The starting design is a nanobody modelled against a peptidyl-prolyl cis-trans isomerase from Myxococcia, with its three CDR loops and part of its framework lying on the target.

Target sequence: MKVESGKIVKLEYKLTKKNGELIESSSVKGPIEFVVGRGHFLPGLEAKLVGMEAGESKTFYLSPEEGFGAKDSGPTREMPKSDFPENTEFKVGARFSAKLPGGIEVYFEVIENKIDTVVVRLHHPLEGETITAEVTVLEVQEAN

Starting nanobody: EVQLVESGGGLVQAGGSLRLSCVASGINFRGNPMAWYRQPPGNERDWVATIWGILTAYADSVKGRFTVSRDNAKNTLYLQMNSLEPEDTATYYCWDVFGGIWGQGTLVTVSS

Predicted complex (target, then binder):
């Protein structure tokens, strides 16, 4: 049975940056099981799994668009300056760091400084990265 | 307009499983961090899980039992809850972390 859109796949994986830095691995979090073609994992990688069989291993190279997005592709928001700490300087290009619930880091970049508001861009820590994906298909099943 | 609608709650016996869904309109999950929170009866909302792309994090009380995931084609966030305990009884909310938008909640009741 081959991987195709709509089937359930169980996958071992290791994702690394171009420089070899580990992003995430099934050796830490365990294998992932998902319905192919739903964007449950990385959509660009999901498309590349099509045609693989159980027991098969491959290494894929994902462009930023296939991974976590191109550099500077994150959403923007216009926010009141009152939402920021007192004495914040809003120079265009300035970055503020914060943590999402659970400690995931995020950066906001000032892209426009207005009188009472500021436009910021959200930056994913992995945007612009080329991703190396080493995968092994453990199981392929019909979805009901 | 941005809306988040949770569903999948219900009554379940301890040890059981439920899968919650959060369907979004007016927002794209792919580029946005999303989270699950829960509010036990008479208590404040507590963080449960966060997802942003492949990056995930879980509260210690749910690690190994709960899994957050998404379906970008359906613009839907999921919370798979296994090995449920009476202390998991709460109204569960999805949250658009960047936009500060909450859903209406779905009630989960775990009986002993």
């Amino acid at each position: 049975m081959k991987v195709e859109s709509g089937k359930i796949v169980k996958l071992e994986y290791k994702l690394t940056k171009k420089n070899g830095e580990l992003i995430e691995s099934s050796s830490v979090k365990g294998p992932i099981e998902f319905v192919v073609g739903r964007g449950h994992f990385l959509p660009g990688l999901e498309a590349k799994l099509v045609g693989m069989e159980a027991g098969e291993s491959k290494t894929f190279y994902l462009s930023p668009e296939e991974g976590f997005g191109a550099k500077d592709s994150g959403p923007t928001r216009e926010m009141p300056k009152s939402d920021f700490p007192e004495n914040t300087e809003f120079k265009v290009g300035a970055r503020f760091s914060a943590k999402l619930p659970g400690g995931i880091e995020v950066y906001f970049e000032v892209i426009e400084n207005k009188i009472d508001t500021v436009v910021v861009r959200l930056h994913h820590p992995l945007e612009g990265e080329t991703i190396t994906a080493e995968v092994t298909v453990l199981e392929v099943q019909e979805a009901n | 307009e941005v809306q988040l609608v949770e569903s999948g709650g219900g009554l379940v016996q301890a040890g059981g499983s439920l899968r919650l869904s959060c369907v979004a309109s007016g927002i794209n999950f792919r580029g946005n961090p999303m989270a699950w929170y829960r509010q036990p009866p008479g208590n404040e909302r507590d963080w449960v899980a966060t997802i942003w792309g492949i990056l995930t994090a879980y509260a210690d009380s749910v690690k190994g039992r709960f899994t957050v995931s998404r379906d970008n084609a359906k613009n839907t966030l999921y919370l798979q809850m296994n090995s449920l305990e009476p202390e998991d009884t709460a109204t569960y909310y999805c949250w658009d972390v960047f936009g500060g938008i909450w859903g209406q909640g779905t009630l989960v009741t775990v009986s002993s």

Numbering runs sequentially along each chain, not by an antibody scheme. The binder's Pro33 (CDR1), Trp52 (CDR2) and Phe98 (CDR3) cover a hydrophobic patch made of the target's Leu100, Val106, Phe108 and Leu122. Nearby, binder Trp47 rests on target Pro101 and Gly102, and binder Ile54 reaches target Phe41 and Phe68. All structures and binding changes here are computed, not measured. Each variant is compared with the parent, the best design up to that point.

Applied to the parent, P33H, L55I and F98Y are predicted to disfavor binding. In the parent, Pro33 and Phe98 share the target's Leu122, and CDR2's Leu55 leans on target Ile104. The variant has no reliable pose, so its contacts are unknown, though polar groups may suit this greasy patch poorly.

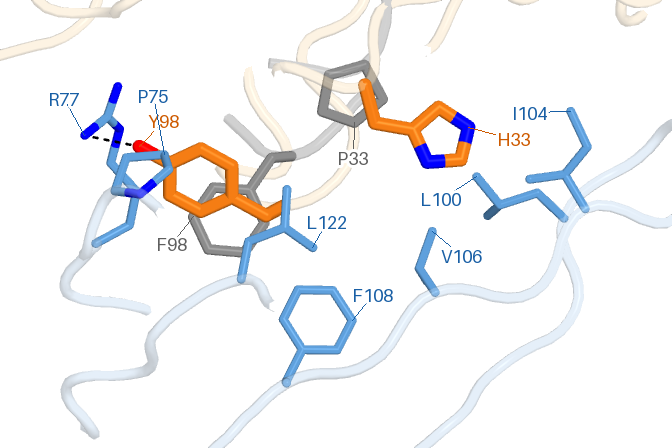
F98Y and P33H near the target's Leu100, Phe108 and Leu122, with old side chains gray, new ones orange and target residues blue. Dashes in these pictures mark polar contacts in a single prediction; the text follows the consensus of the predictions, so the two can differ.

For the W52F and G99L variant, the predicted strength of binding grows. Phe52 keeps tryptophan's contacts with the target's Leu100, Val106, Leu122 and His124, while letting go of Ile104, His123 and Pro125. CDR3's Leu99 only grazes target Arg77, as glycine did, but the neighboring Phe98 backbone gains a hydrogen bond to that arginine. A more compact ring may seat the binder better, although neither mutation is isolated. Both carry forward.

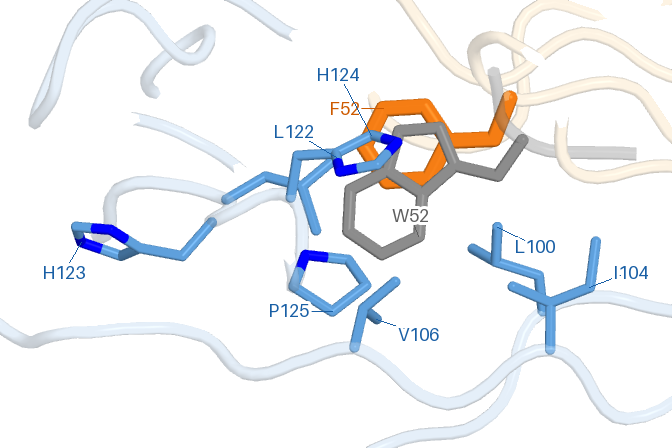
W52F beside the target's Leu100, Val106, Leu122 and His124.

With P33I, A57S and F98Y, modelled affinity relative to the parent falls sharply. These replace Pro33 and Phe98 on the hydrophobic patch, and CDR2's Ala57 against target Gly102 and Ile104. Again no dependable pose emerges. F98Y is common to both such variants, which casts suspicion on its hydroxyl, but both also remove Pro33.

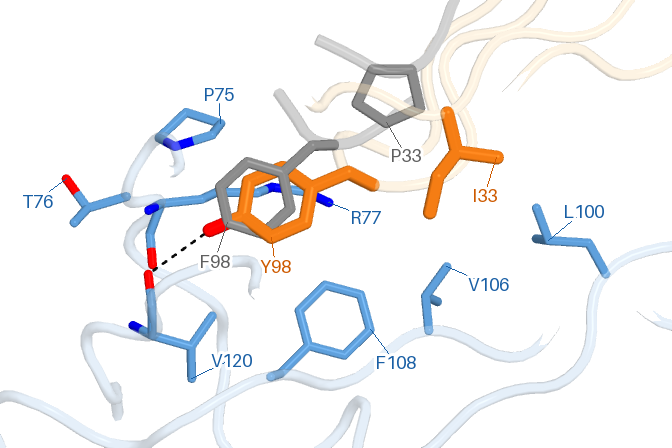
F98Y and P33I with the target's Arg77, Leu100 and Phe108.

If the binder undergoes F52S and L99Y, its complex is expected to form less readily. Serine gives up the ring's packing and merely brushes target Ile104 and Val106, while Tyr99 only skims target Pro75, Thr76 and Arg77. Leaving the hydrophobic patch partly uncovered is the likely cost.

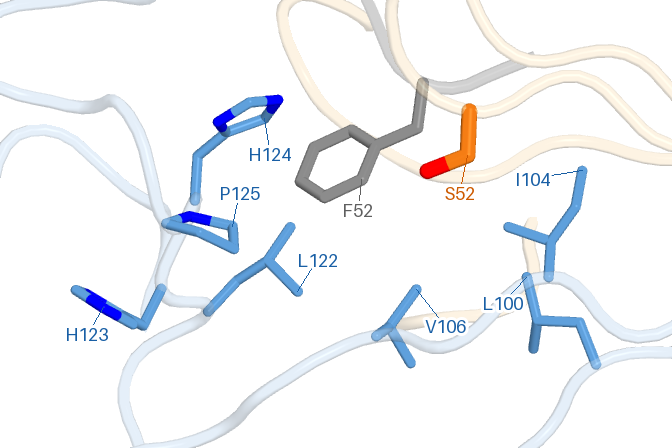
F52S facing the target's Leu100, Ile104, Val106 and Leu122.

The R30S and G53D variant gains predicted affinity. CDR1 position 30 has no lasting target contact with either residue. In CDR2, Gly53 hardly reaches target His124, whereas Asp53 hydrogen-bonds to it and packs against target Phe68. A carboxylate is a natural partner for histidine, so this bond plausibly explains the gain. The variant becomes the parent.

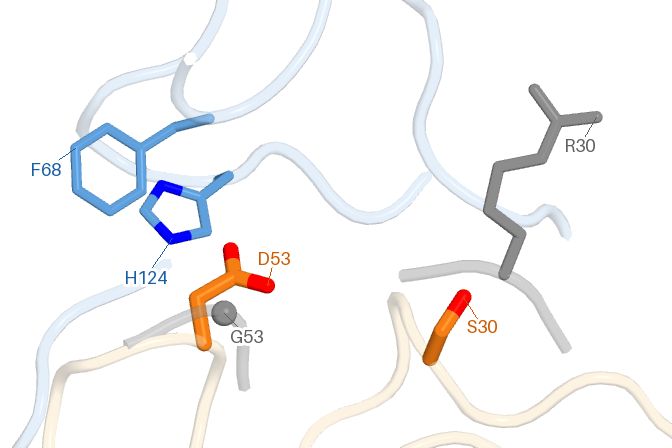
G53D and R30S, shown with the target's Phe68 and His124.

Together, T50A and T56N in CDR2 are predicted to disfavor binding strongly. Ala50 still touches target Leu100 but lacks the hydroxyl that bonds to the backbone of target Pro101. Asn56 keeps a hydrogen bond to target Lys29, though the one made by the Thr56 backbone disappears. The binder's Pro33 and Phe52 also slip off Leu100, suggesting that one or both threonines hold the loops in register.

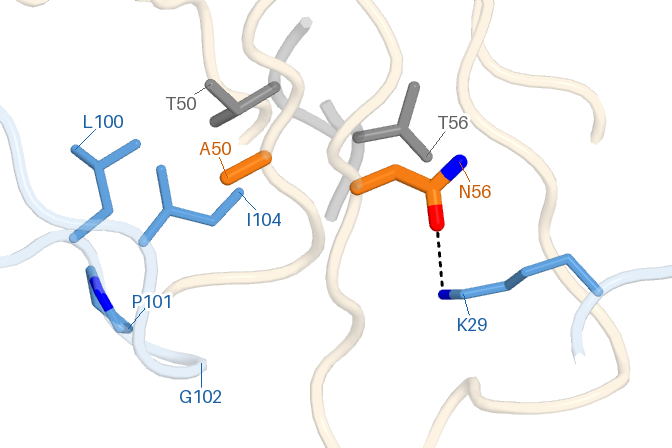
T50A and T56N with the target's Lys29, Leu100 and Pro101.

For the G31K variant, the computed strength of binding grows. Gly31 in CDR1 has no consistent contact, and lysine lightly touches target Pro75 and Leu122. The gain belongs to this mutation alone, although such faint contacts explain little of it. Lys31 is kept.

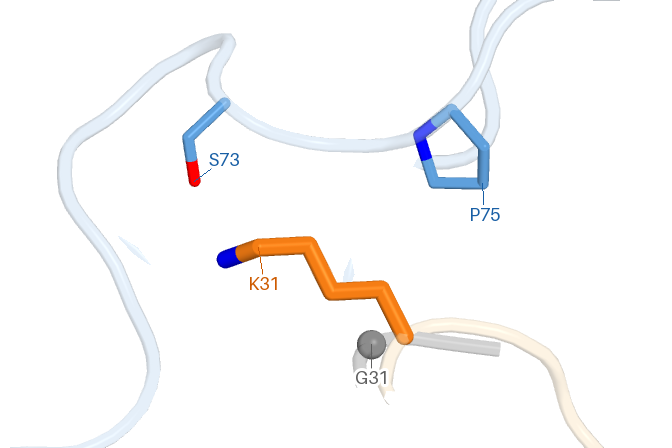
G31K near the target's Ser73 and Pro75.

For the D53N and G100I variant, predicted affinity falls. Asn53 stays against target Phe68 but loses both packing and hydrogen bonding with target His124. CDR3's Ile100 presses on target Arg77, which glycine scarcely reached, while the Phe98 backbone loses its bond to that arginine. Either lost bond could outweigh the added packing.

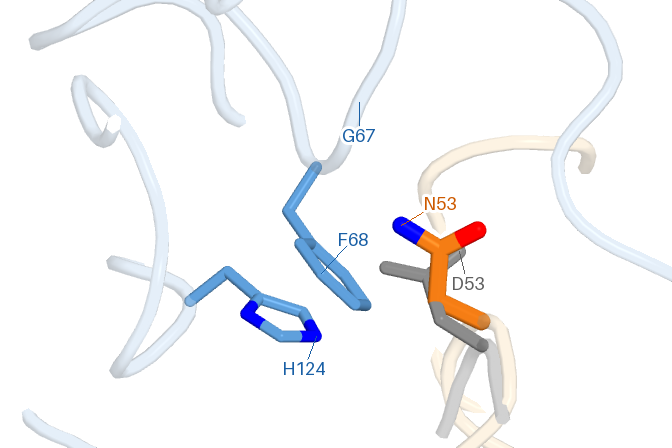
D53N next to the target's Phe68 and His124.

If the binder takes N32L, P33A and F98I, the modelled complex forms much less readily. Leu32 makes firmer contact with target Pro75 than asparagine does, but Ala33 no longer reaches target Leu122. Ile98 holds target Arg77 and Leu122 and touches Phe108, while giving up Pro75, Thr76 and Val120. The Asp53 bond to target His124 also goes. The smaller side chains probably cover the patch too thinly.

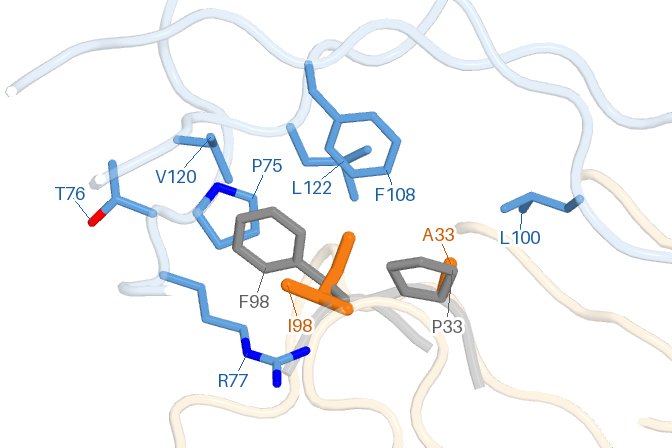
F98I and P33A among the target's Pro75, Arg77, Leu100, Val120 and Leu122.

The N32Y, M34F and A57E variant is predicted to gain affinity. Tyr32 lies against target Pro75, which Asn32 only brushes, and aromatic rings generally pair well with proline. CDR1 position 34 makes no stable target contact before or after, and Glu57 retains alanine's contacts with target Gly102 and Ile104. The tyrosine offers the clearest explanation, but its share is not isolated. All three join the parent.

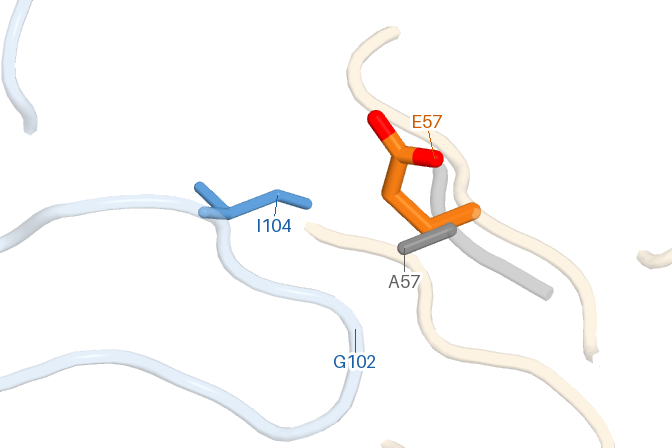
A57E against the target's Gly102 and Ile104.

Applied to the parent, V97I and G100D in CDR3 are computed to be roughly binding-neutral. Ile97 keeps valine's contact with target Leu100 but not with Pro101. Asp100 remains at the fringe of target Arg77 and forms no salt bridge despite the opposite charge. The parent stays unchanged.

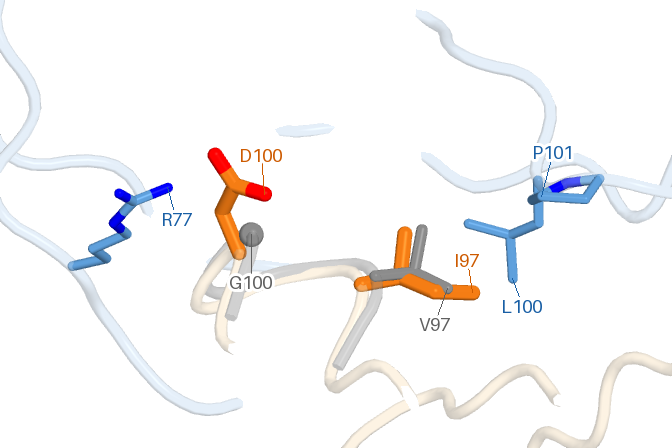
V97I and G100D near the target's Arg77, Leu100 and Pro101.

With D53Y, E57N and F98A, the predicted strength of binding shrinks greatly. Tyr53 still meets target Phe68 and His124 but without the hydrogen bond, and Asn57 trades its packing for a bond to the backbone of target Gly102. Ala98 retains only target Pro75 from the broad surface under phenylalanine, which is probably the heaviest loss.

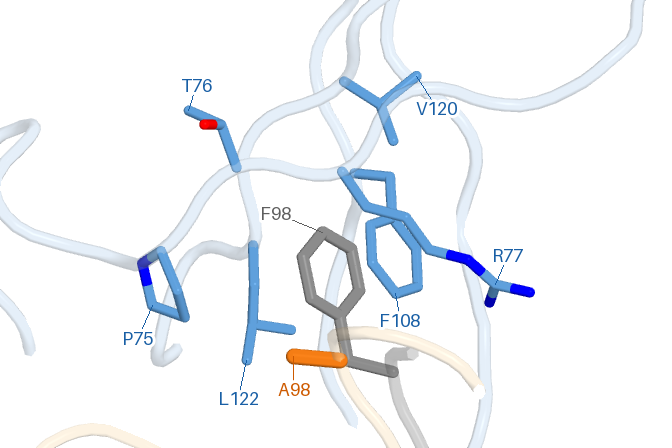
F98A with the target's Pro75, Arg77, Phe108, Val120 and Leu122.

For the P33L, F52L and F98L variant, expected affinity falls steeply. Leu33 keeps only target Leu100, Leu52 shifts off the patch toward target Ile104 and Pro125, and Leu98 loses target Thr76, Val120 and Leu122. None of the three now packs against Leu122, which all of them touch in the parent. Hydrophobicity alone seems insufficient without the right shapes.

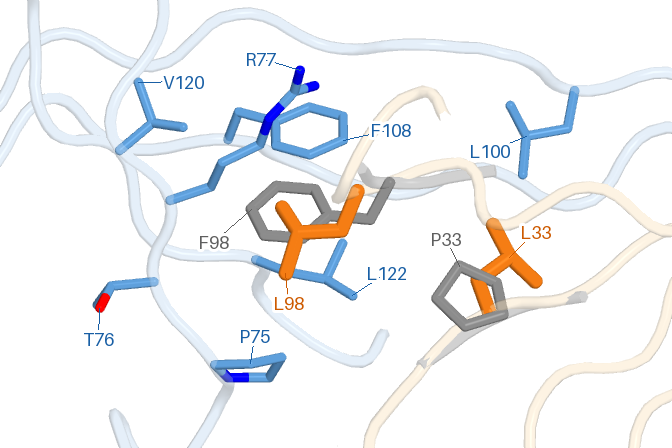
F98L and P33L around the target's Leu100, Phe108 and Leu122.

If the binder undergoes F52Y and L55I, its complex is predicted to form less readily. Tyr52 touches the same target residues as phenylalanine, and Ile55 stays on target Ile104, so the contacts do not explain the drop. A hydroxyl in nonpolar surroundings or a differently branched side chain might be responsible.

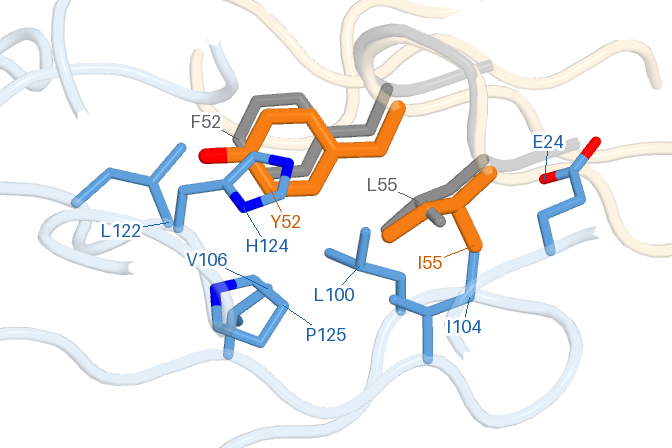
F52Y and L55I with the target's Leu100, Ile104, Val106 and His124.

The F98L and L99R variant loses modelled affinity. Leu98 again falls short of target Thr76, Val120 and Leu122. Arg99 preserves the backbone hydrogen bond that Leu99 makes to target Arg77 in this parent, but loses the packing and puts a positive charge near another. Both mutations may contribute.

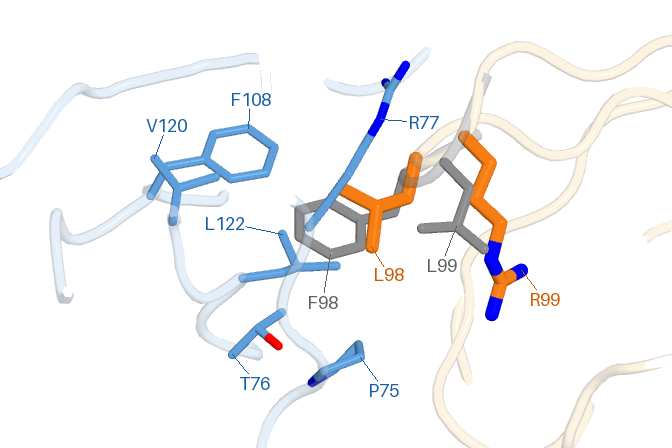
F98L and L99R near the target's Arg77, Val120 and Leu122.

The best design overall carries R30S, G31K, N32Y, M34F, W52F, G53D, A57E and G99L. It is predicted to bind far better than the start, with a confidently modelled interface.

Final nanobody: EVQLVESGGGLVQAGGSLRLSCVASGINFSKYPFAWYRQPPGNERDWVATIFDILTEYADSVKGRFTVSRDNAKNTLYLQMNSLEPEDTATYYCWDVFLGIWGQGTLVTVSS

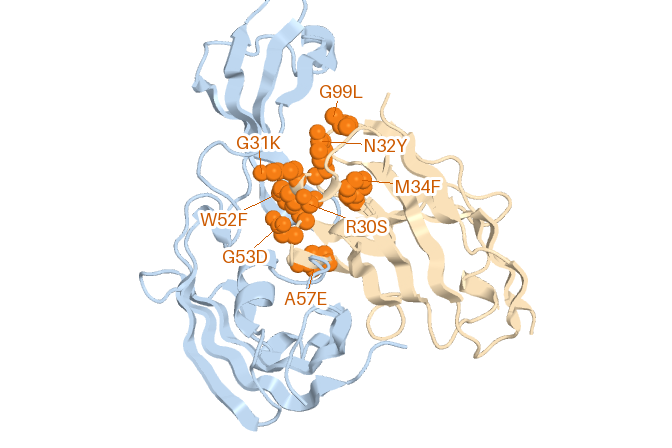
The final complex, with the target pale blue, the binder pale orange and side chains that differ from the start as orange spheres.

The predictions favor a binder that covers the target's Leu100, Val106, Phe108, Val120 and Leu122 with Pro33, Phe52 and Phe98, the three meeting at Leu122. Around that core they favor Asp53 bonding to target His124, Thr50 to the backbone of target Pro101, and Thr56 to target Lys29. Lys31 and Tyr32 suit the edge at target Pro75, while the backbone of Phe98 and Leu99 holds target Arg77.

The predictions argue against replacing Pro33, putting small, aliphatic or hydroxyl-bearing residues at binder positions 52 and 98, or giving up the hydrogen bonds of CDR2. Most of these preferences come from combined mutations, so the overall pattern is firmer than the case for any single residue.